The site on C-factor from Trametes poses a problem of mixed chemistry. Along a helix and the neighbouring strand and loops, nonpolar side chains lie among charged and polar ones. A binder has to cover the greasy patches without stripping water from polar groups that it cannot pair.

Target sequence: MASKKTIVHVSSTGGSLGSIERVGARLVSYGMSKTALNMLARKQQAERPDFTILTVCPGWVKTGLGGDAAPLEPSESVAGLMKIITSATESDKGKYVRYNGEIIPW

Starting antibody Fv: VH: EVKLEESGGGLVQPGGSMKLSCAASGFTFSDYDMDWVRQSPEKGLEWVAEIDPKEYNYATNYAESVKGRFTISRDDSRSVVYLQMNNLKPEDTGIYYCTGDDFEYWGQGTTLTVSS VL: DIVLTQSPASLAVSLGQRATISCRASESLDNWIFAMMNWFQQKAGQPPKFLIYAASNLMSGVPARFSGSGSGTDFSLIIHPVEEDDTAVYFCQQHTMLSSTFGGGTKLEIK

The two are predicted to dock like this:
């Protein structure tokens, strides 16, 4: 298996400045931490143009963090993220994307 | 040579059920997404359903018009994809194609007629 | 779902001339990773045949007189020069990780 130069950052739509009107003002500390991660991802892609840096949102998943009320099974989120990670090419460098393929504004 | 062969179509009354099968050969079936696409004179080509390989936990997606009534499934050991269709409506009438590898391979289709 | 609107619904083109078929998407395909606009040819009594993937890339064995272009919401299929064998219905198709939709089709006739 040839190594793929890909780094994946697990972020959230909650870190998207372009989505604030949609996602609202909740979870400020969580959002700020994910926005910081988003900045890291952007700078990392600029520093390493030879790498594919992907920033992904797993959705609202039924886990300890997401709680039982979350609509998404972990297996569905993982399946979507796996498709994105394994299918990404040169043209996908630096994208911020949800598990279902939706491109998230920074 | 890739070959997809649909079967199981026929005449059925509204409210009835039918199960379509698609036998695949000539490629590593278990590695690929499989889809059903139907065609009618009134609606043209209409994507119906997709099922992922085992690697992605056999995840499924459905067109809104069939969600809750149709179930796509696969048997990797037999290289067959199925479409179970329940509560059939006249608008489900058409030719049903099995397709694979992101629509690169198509079968010849099997005809479903939903009519009183 | 992303609605695809093809135009014209039919056209007649003389041998050797140019046929242009348009497809407009209800939202930009740039909103979705891996989203593709594809083109299919369907001759009477046959299943669809894949012609062009990702807007402009010809499938293996497709003659160079077929070409595709476009991005965002507006896409075109061009056949030049048109030959007798090109009589068919042509469909655009978009494909995302969630779903796929097809255009209504464009019937090409050689006059």
């Amino acid at each position: 298996m040839a190594s793929k130069k890909t780094i994946v950052h697990v972020s959230s739509t909650g870190g998207s400045l372009g989505s604030i009107e949609r996602v609202g003002a909740r979870l400020v500390s969580y959002g700020m931490s994910k926005t910081a991660l988003n900045m890291l991802a952007r700078k990392q892609q600029a520093e390493r143009p030879d790498f594919t840096i992907l920033t992904v949102c797993p959705g609202w998943v039924k886990t300890g963090l997401g709680g039982d009320a979350a609509p998404l099974e972990p297996s569905e989120s993982v399946a979507g993220l796996m498709k994105i990670i394994t299918s990404a090419t040169e043209s996908d460098k630096g994208k911020y994307v949800r598990y279902n393929g939706e491109i998230i504004p920074w | 040579e890739v070959k997809l062969e649909e079967s199981g179509g026929g005449l059925v009354q509204p409210g009835g059920s039918m199960k379509l099968s698609c036998a695949a050969s000539g490629f590593t079936f278990s590695d690929y997404d499989m889809d059903w696409v139907r065609q009618s004179p009134e609606k043209g080509l209409e994507w119906v359903a997709e099922i992922d390989p085992k690697e992605y936990n056999y995840a499924t997606n459905y067109a809104e018009s069939v969600k809750g009534r149709f179930t796509i499934s696969r048997d990797d050991s037999r290289s067959v994809v199925y479409l179970q269709m329940n509560n059939l409506k006249p608008e489900d009438t058409g030719i049903y194609y099995c397709t694979g590898d992101d629509f690169e391979y198509w079968g010849q289709g099997t005809t479903l007629t939903v009519s009183s | 779902d992303i609605v695809l609107t093809q135009s014209p619904a039919s056209l007649a083109v003389s041998l050797g001339q140019r046929a242009t078929i348009s497809c407009r998407a209800s939202e930009s395909l740039d909103n979705w990773i891996f989203a593709m606009m594809n083109w299919f040819q369907q001759k009477a009594g046959q299943p669809p045949k894949f012609l062009i993937y990702a807007a402009s890339n010809l499938m293996s064995g497709v003659p160079a007189r077929f070409s595709g272009s476009g991005s965002g919401t507006d896409f075109s299929l061009i056949i030049h020069p048109v030959e007798e064998d090109d009589t068919a219905v042509y469909f655009c198709q978009q494909h995302t990780m969630l779903s796929s939709t097809f255009g209504g089709g464009t019937k090409l006739e050689i006059k």

Numbering is sequential along each chain, with no antibody numbering scheme. Binder residues are marked heavy or light, and unmarked residues belong to the target. Every structure here is predicted, and every verdict on binding is computed from those structures rather than measured.

## Trial 1: heavy 33 and light 98

Following heavy D33L and light L98W, the target is predicted to be bound far worse than by the starting design, which remains the running best. Heavy D33, in CDR-H1, has no steady contact, while light L98, in CDR-L3, rests against N100. The variant cannot be placed reliably, so any crowding by the bulky tryptophan is conjecture.

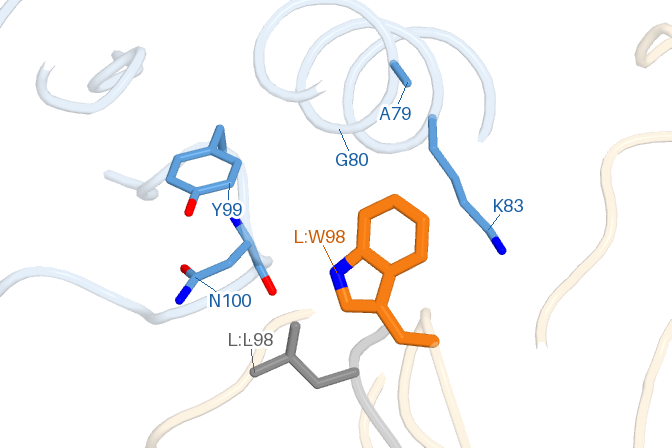
Light L98W near target K83, Y99 and N100, with the old side chain gray, the new one orange and target residues blue. Here and below, any dashes link polar atoms that lie close in one sampled model; the text follows the consensus of the predictions, so the two can differ.

## Trial 2: heavy 57 and light 98

For heavy N57L with light L98K, the computed verdict is beneficial. In CDR-H2, heavy N57 only grazes S75, whereas leucine settles against S75 and V78. Light K98 largely withdraws from N100, and light M97 gains contact with G101. Nonpolar cover for the helix is a plausible cause, though neither change is isolated. Both enter the running best.

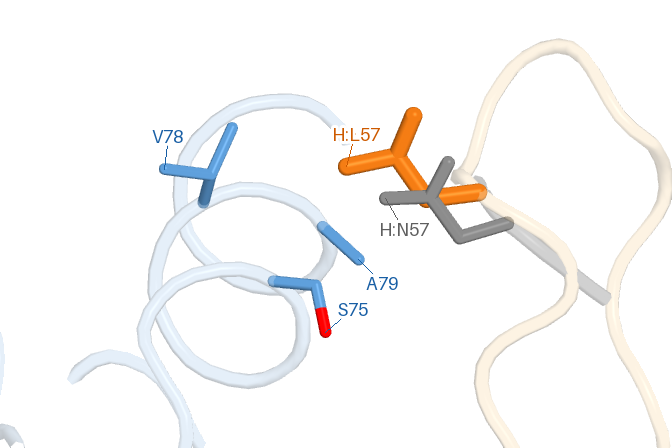
Heavy N57L beside target S75, V78 and A79.

## Trial 3: light 30 and 34

Relative to the running best, light D30W with light F34V greatly weakens the predicted association. In CDR-L1, light D30 skims I103, and the ring of light F34 lies against I84, S87, A88 and D92. The variant docks differently, with light W30 against L40 and the backbone of light V34 hydrogen-bonded to that of V8. Valine may be too small to hold the original patch.

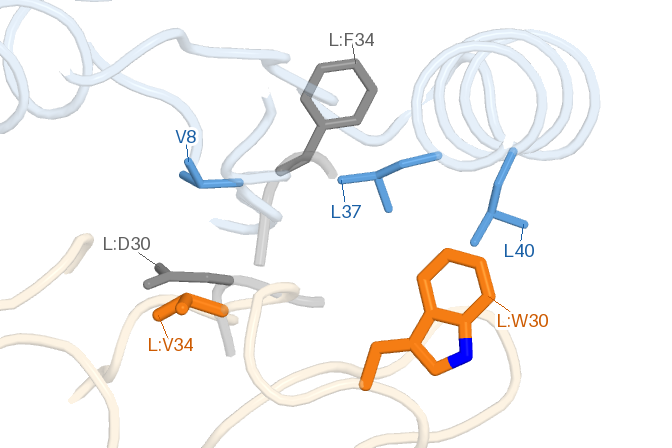
Light F34V and D30W near target V8, L37 and L40, with the old binder laid onto the new pose.

## Trial 4: heavy 56 and light 97

The predicted effect of heavy Y56Q with light M97V is much weaker binding. Heavy Y56 covers M82 and K83 and hydrogen-bonds to T86. Light M97 lies between the helix (G80, K83, I84) and the loop (N100, G101). No trustworthy pose emerges, perhaps because glutamine lacks the ring's broad face and valine lacks methionine's reach.

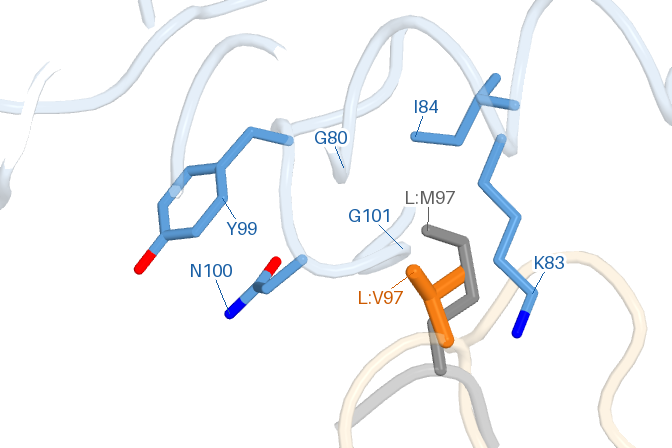
Light M97V among target G80, K83, I84, N100 and G101.

## Trial 5: heavy 56 and light 32

Under heavy Y56L and light W32Y, the modelled interface becomes weaker. Heavy L56 still covers M82 and K83 but has no hydroxyl for T86. Light W32 spans N100, G101 and E102, while the smaller tyrosine keeps only E102. Heavy L57 also trades S75 for M82, and light M97 loses G101. Either change could account for the decline.

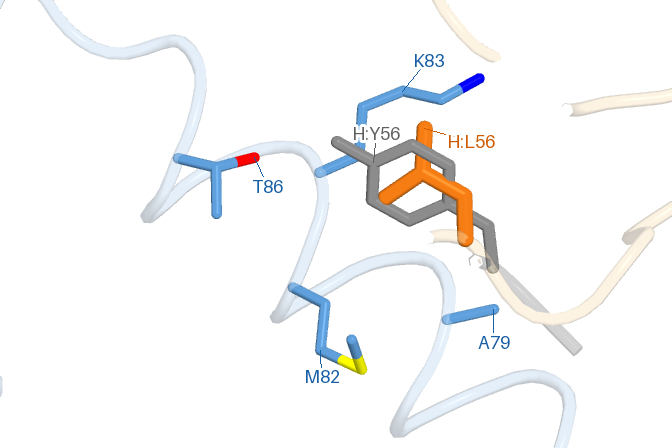
Heavy Y56L beside target M82, K83 and T86.

## Trial 6: light 31 and 34

The variant with light N31K and F34M is expected to lose affinity. Light K31 preserves the hydrogen bond to I103, which joins backbone to backbone. Light M34 keeps I84 and S87 but gives up A88 and D92, suggesting that a flexible chain fills this patch less well than a flat ring.

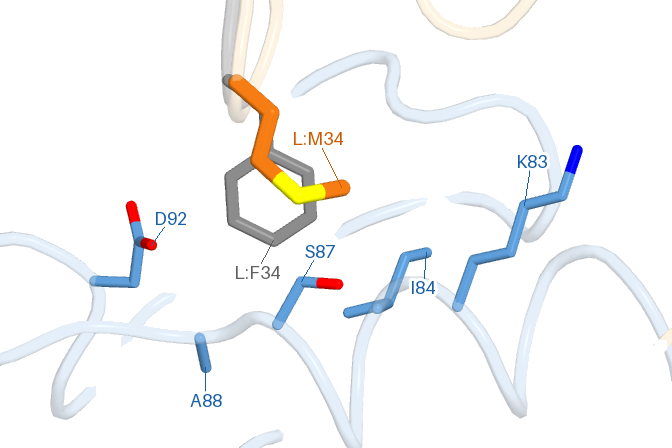
Light F34M near target I84, S87, A88 and D92.

## Trial 7: heavy 55 and light 33

Following heavy E55D and light I33L, the target is predicted to be bound worse than by the running best. Either acid at heavy 55 merely brushes M82. Light I33 nestles among I84, D92, K95, V97 and G101, with a backbone hydrogen bond to G101. Leucine keeps that bond and gains I103, but loses D92 and K95. The two are isomers, so the position of the branch may matter.

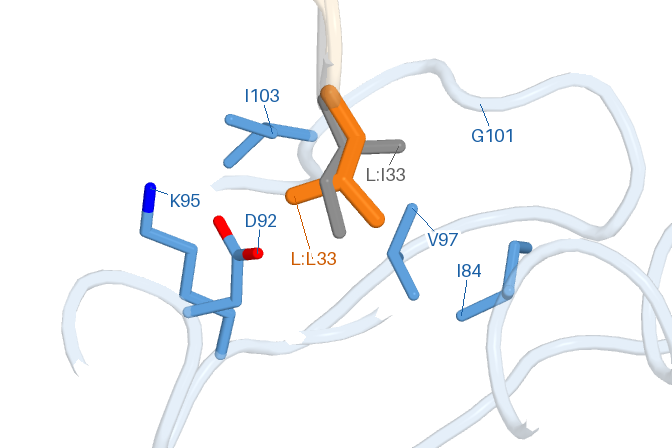
Light I33L among target I84, D92, K95, V97, G101 and I103.

## Trial 8: heavy 56 and 57

For heavy Y56K with heavy L57N, the computed verdict is strongly detrimental. Lysine gives up M82, K83 and T86 and only grazes S87. Asparagine leaves S75 and V78 without finding a steady partner, and light I33 loses I84. Stripping nonpolar cover from adjacent positions probably loosens the hold on the helix.

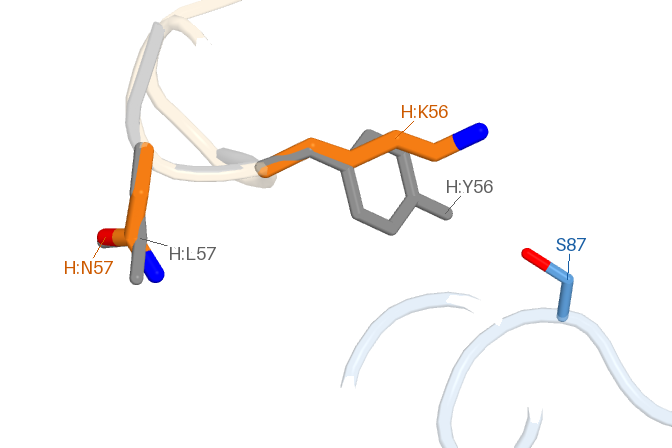
Heavy Y56K and L57N with target S87, the old binder laid onto the new pose.

## Trial 9: heavy 50 and light 30

Relative to the running best, heavy E50N with light D30L leaves the predicted association about the same. Heavy E50 forms a salt bridge with K83 that neutral asparagine loses, while light 30 skims I103 as before. The bridge appears dispensable, perhaps because heavy D52 also pairs with K83. Neither change is carried forward.

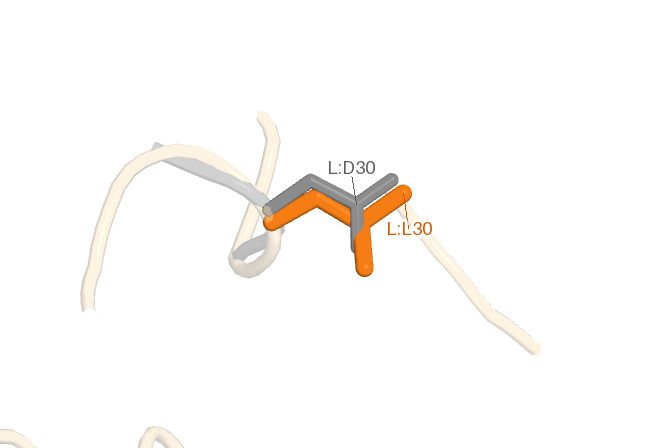
Light D30L, with no target residue close enough to be drawn.

## Trial 10: heavy 57 and light 31

The expected effect of heavy L57F with light N31R is far weaker binding. These larger side chains replace the leucine against S75 and V78 and the asparagine whose backbone bonds to I103. Bulk may be the difficulty, but there is no dependable pose from which to assign blame.

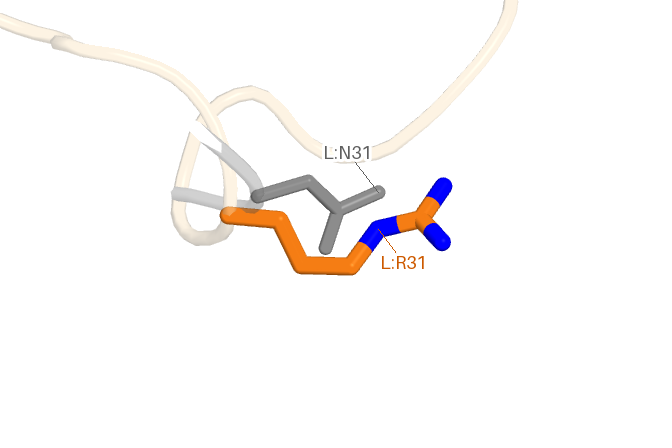
Light N31R laid onto the earlier design's pose, with no target residue close enough to be drawn.

## Trial 11: heavy 57 and light 33

Under heavy L57I and light I33L, the modelled interface becomes weaker. Heavy I57 still meets S75 and V78, and light L33 loses only K95. Such small differences in contact do not readily explain the result.

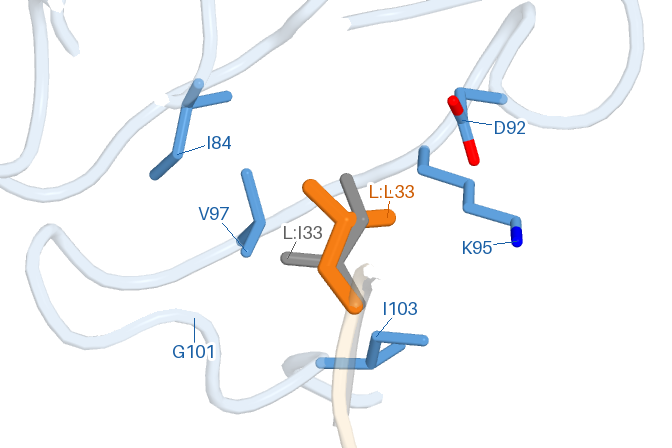
Light I33L near target I84, D92, K95 and V97.

## Trial 12: light 33 and 34

The variant with light I33L and F34V is expected to lose much of its affinity. The original neighbours both touch I84 and D92, and the variant has no convincing pose. This is more severe than the earlier light I33L pairings and, with trial 3, casts suspicion on valine at light 34.

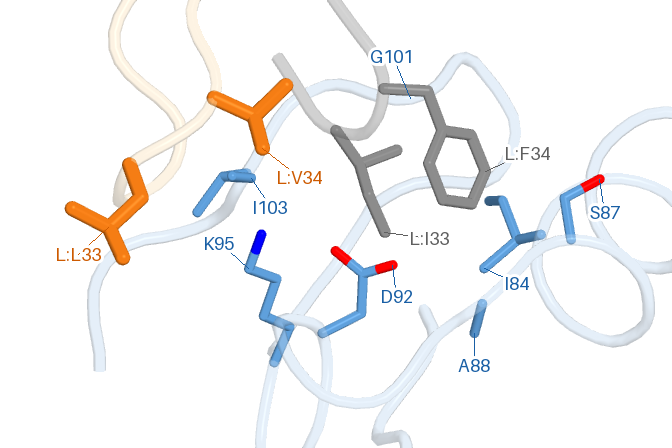
Light I33L and F34V laid onto the earlier design's pose, near target I84, S87, A88 and D92.

## Trial 13: light 31 and 97

Following light N31T and M97S, the target is predicted to be bound far worse than by the running best. Light N31 supplies the backbone bond to I103, and light M97 bridges helix and loop. The variant cannot be placed with confidence. As in trial 4, shortening the methionine may leave a gap, though threonine could also contribute.

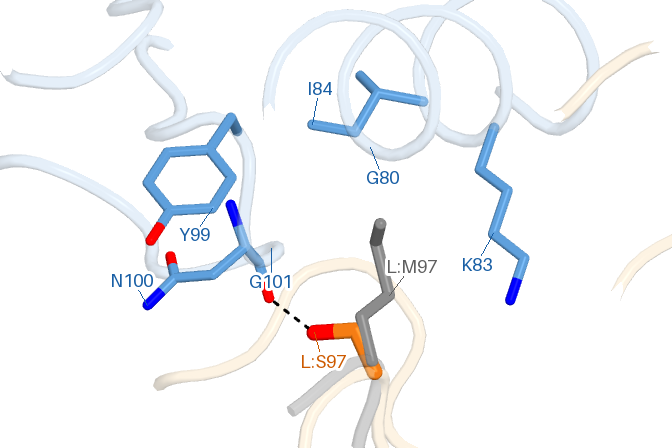
Light M97S among target G80, K83, I84, N100 and G101.

## Trial 14: heavy 57 and light 33

For heavy L57T with light I33L, the computed verdict is detrimental. Threonine exchanges leucine's packing against S75 and V78 for a hydrogen bond to the S75 backbone. Light L33 here keeps all of isoleucine's partners and adds I103, so lost contacts cannot be a general explanation for its poor showings. The new hydrogen bond may not repay the lost nonpolar cover.

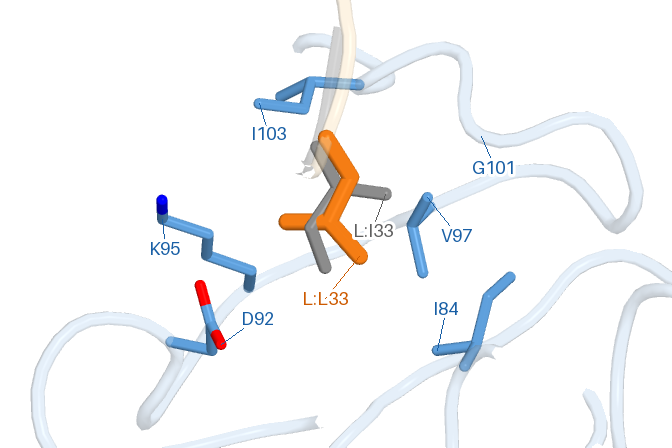
Light I33L beside target V97, G101 and I103.

## Trial 15: heavy 56 and 57

Relative to the running best, heavy Y56L with heavy L57E weakens the predicted association. Heavy L56 again retains M82 and K83 without the bond to T86. Glutamate leaves S75 and V78 and makes no lasting contact, as might be expected of a charge offered a largely nonpolar surface.

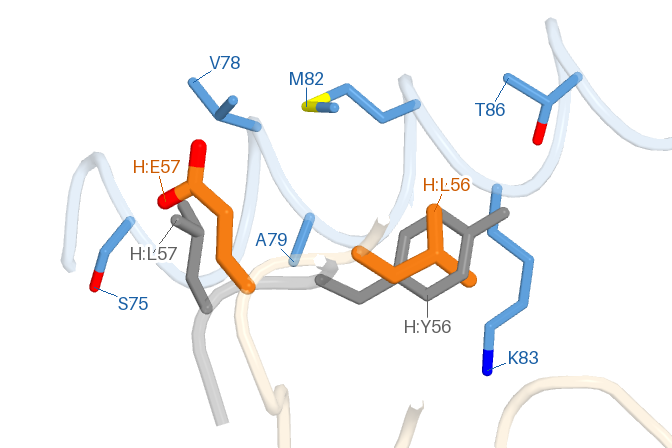
Heavy Y56L and L57E along target S75, V78, M82, K83 and T86.

## Trial 16: heavy 55 and 59

The predicted effect of heavy E55K with heavy A59L is stronger binding. Despite the charge reversal, heavy 55 still only brushes M82. Heavy A59 hardly reaches A79, whereas leucine lies against both E76 and A79, although heavy L57 loses V78. Wider cover of the helix is the more visible explanation, but the charge may help too. Both changes enter the running best.

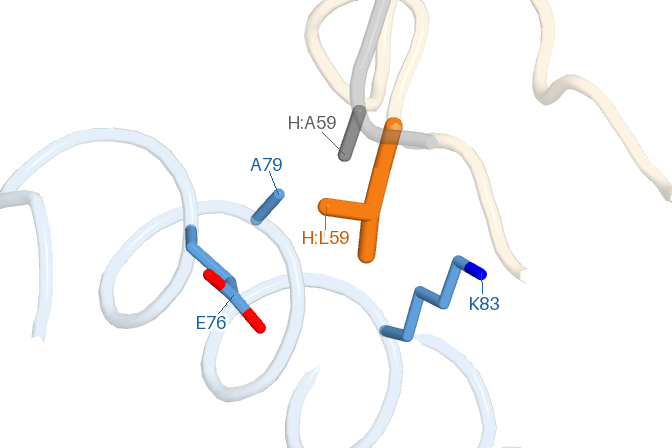
Heavy A59L beside target E76, A79 and K83.

## Trial 17: heavy 56 and light 31

Under heavy Y56D and light N31Q, the modelled interface becomes far weaker. The tyrosine over M82, K83 and T86 is gone, the residue bonded to I103 is lengthened, and no reliable pose remains. Aspartate might seem a partner for K83, but it offers little to cover M82, which may matter more.

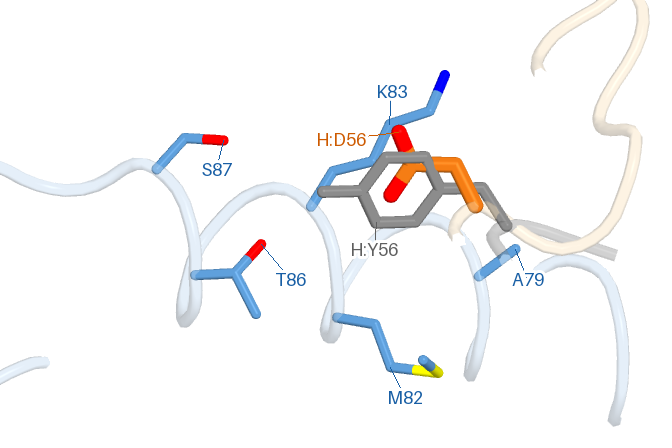
Heavy Y56D laid onto the earlier design's pose, near target M82, K83 and T86.

## The resulting design

The overall best comes from trial 16 and carries heavy E55K, N57L and A59L with light L98K. It is predicted to bind far better than the start, with moderate confidence in the modelled interface.

Final sequence: VH: EVKLEESGGGLVQPGGSMKLSCAASGFTFSDYDMDWVRQSPEKGLEWVAEIDPKKYLYLTNYAESVKGRFTISRDDSRSVVYLQMNNLKPEDTGIYYCTGDDFEYWGQGTTLTVSS VL: DIVLTQSPASLAVSLGQRATISCRASESLDNWIFAMMNWFQQKAGQPPKFLIYAASNLMSGVPARFSGSGSGTDFSLIIHPVEEDDTAVYFCQQHTMKSSTFGGGTKLEIK

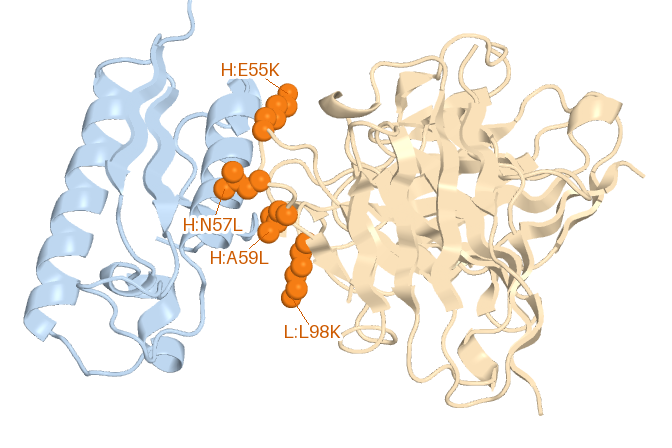
The whole final complex, with the target pale blue, the binder pale orange and side chains that differ from the start as orange spheres.

## What this target wants

Changes come in pairs, so preferences at single positions are inferences. Along the helix, the predictions favor leucine at heavy 57, which finally rests against S75 and A79, and at heavy 59, against E76 and A79. They favor tyrosine at heavy 56, whose ring covers M82 and K83 while its hydroxyl reaches T86. Heavy D52 supplies a salt bridge to K83, and the acid at heavy 50 seems optional.

On the light chain, the predictions favor large, mostly nonpolar side chains: light W32 across N100 to E102, light I33 between I84 and V97, light F34 against I84, S87, A88 and D92, and long, flexible light M97 between helix and loop. Light N31 and I33 add backbone hydrogen bonds to I103 and G101.

The predictions argue against small or polar replacements at heavy 56 and 57, and against shrinking light 32, 34 or 97. Even conservative changes deserve caution, since every variant with leucine at light 33, or without asparagine at light 31, is predicted to bind worse.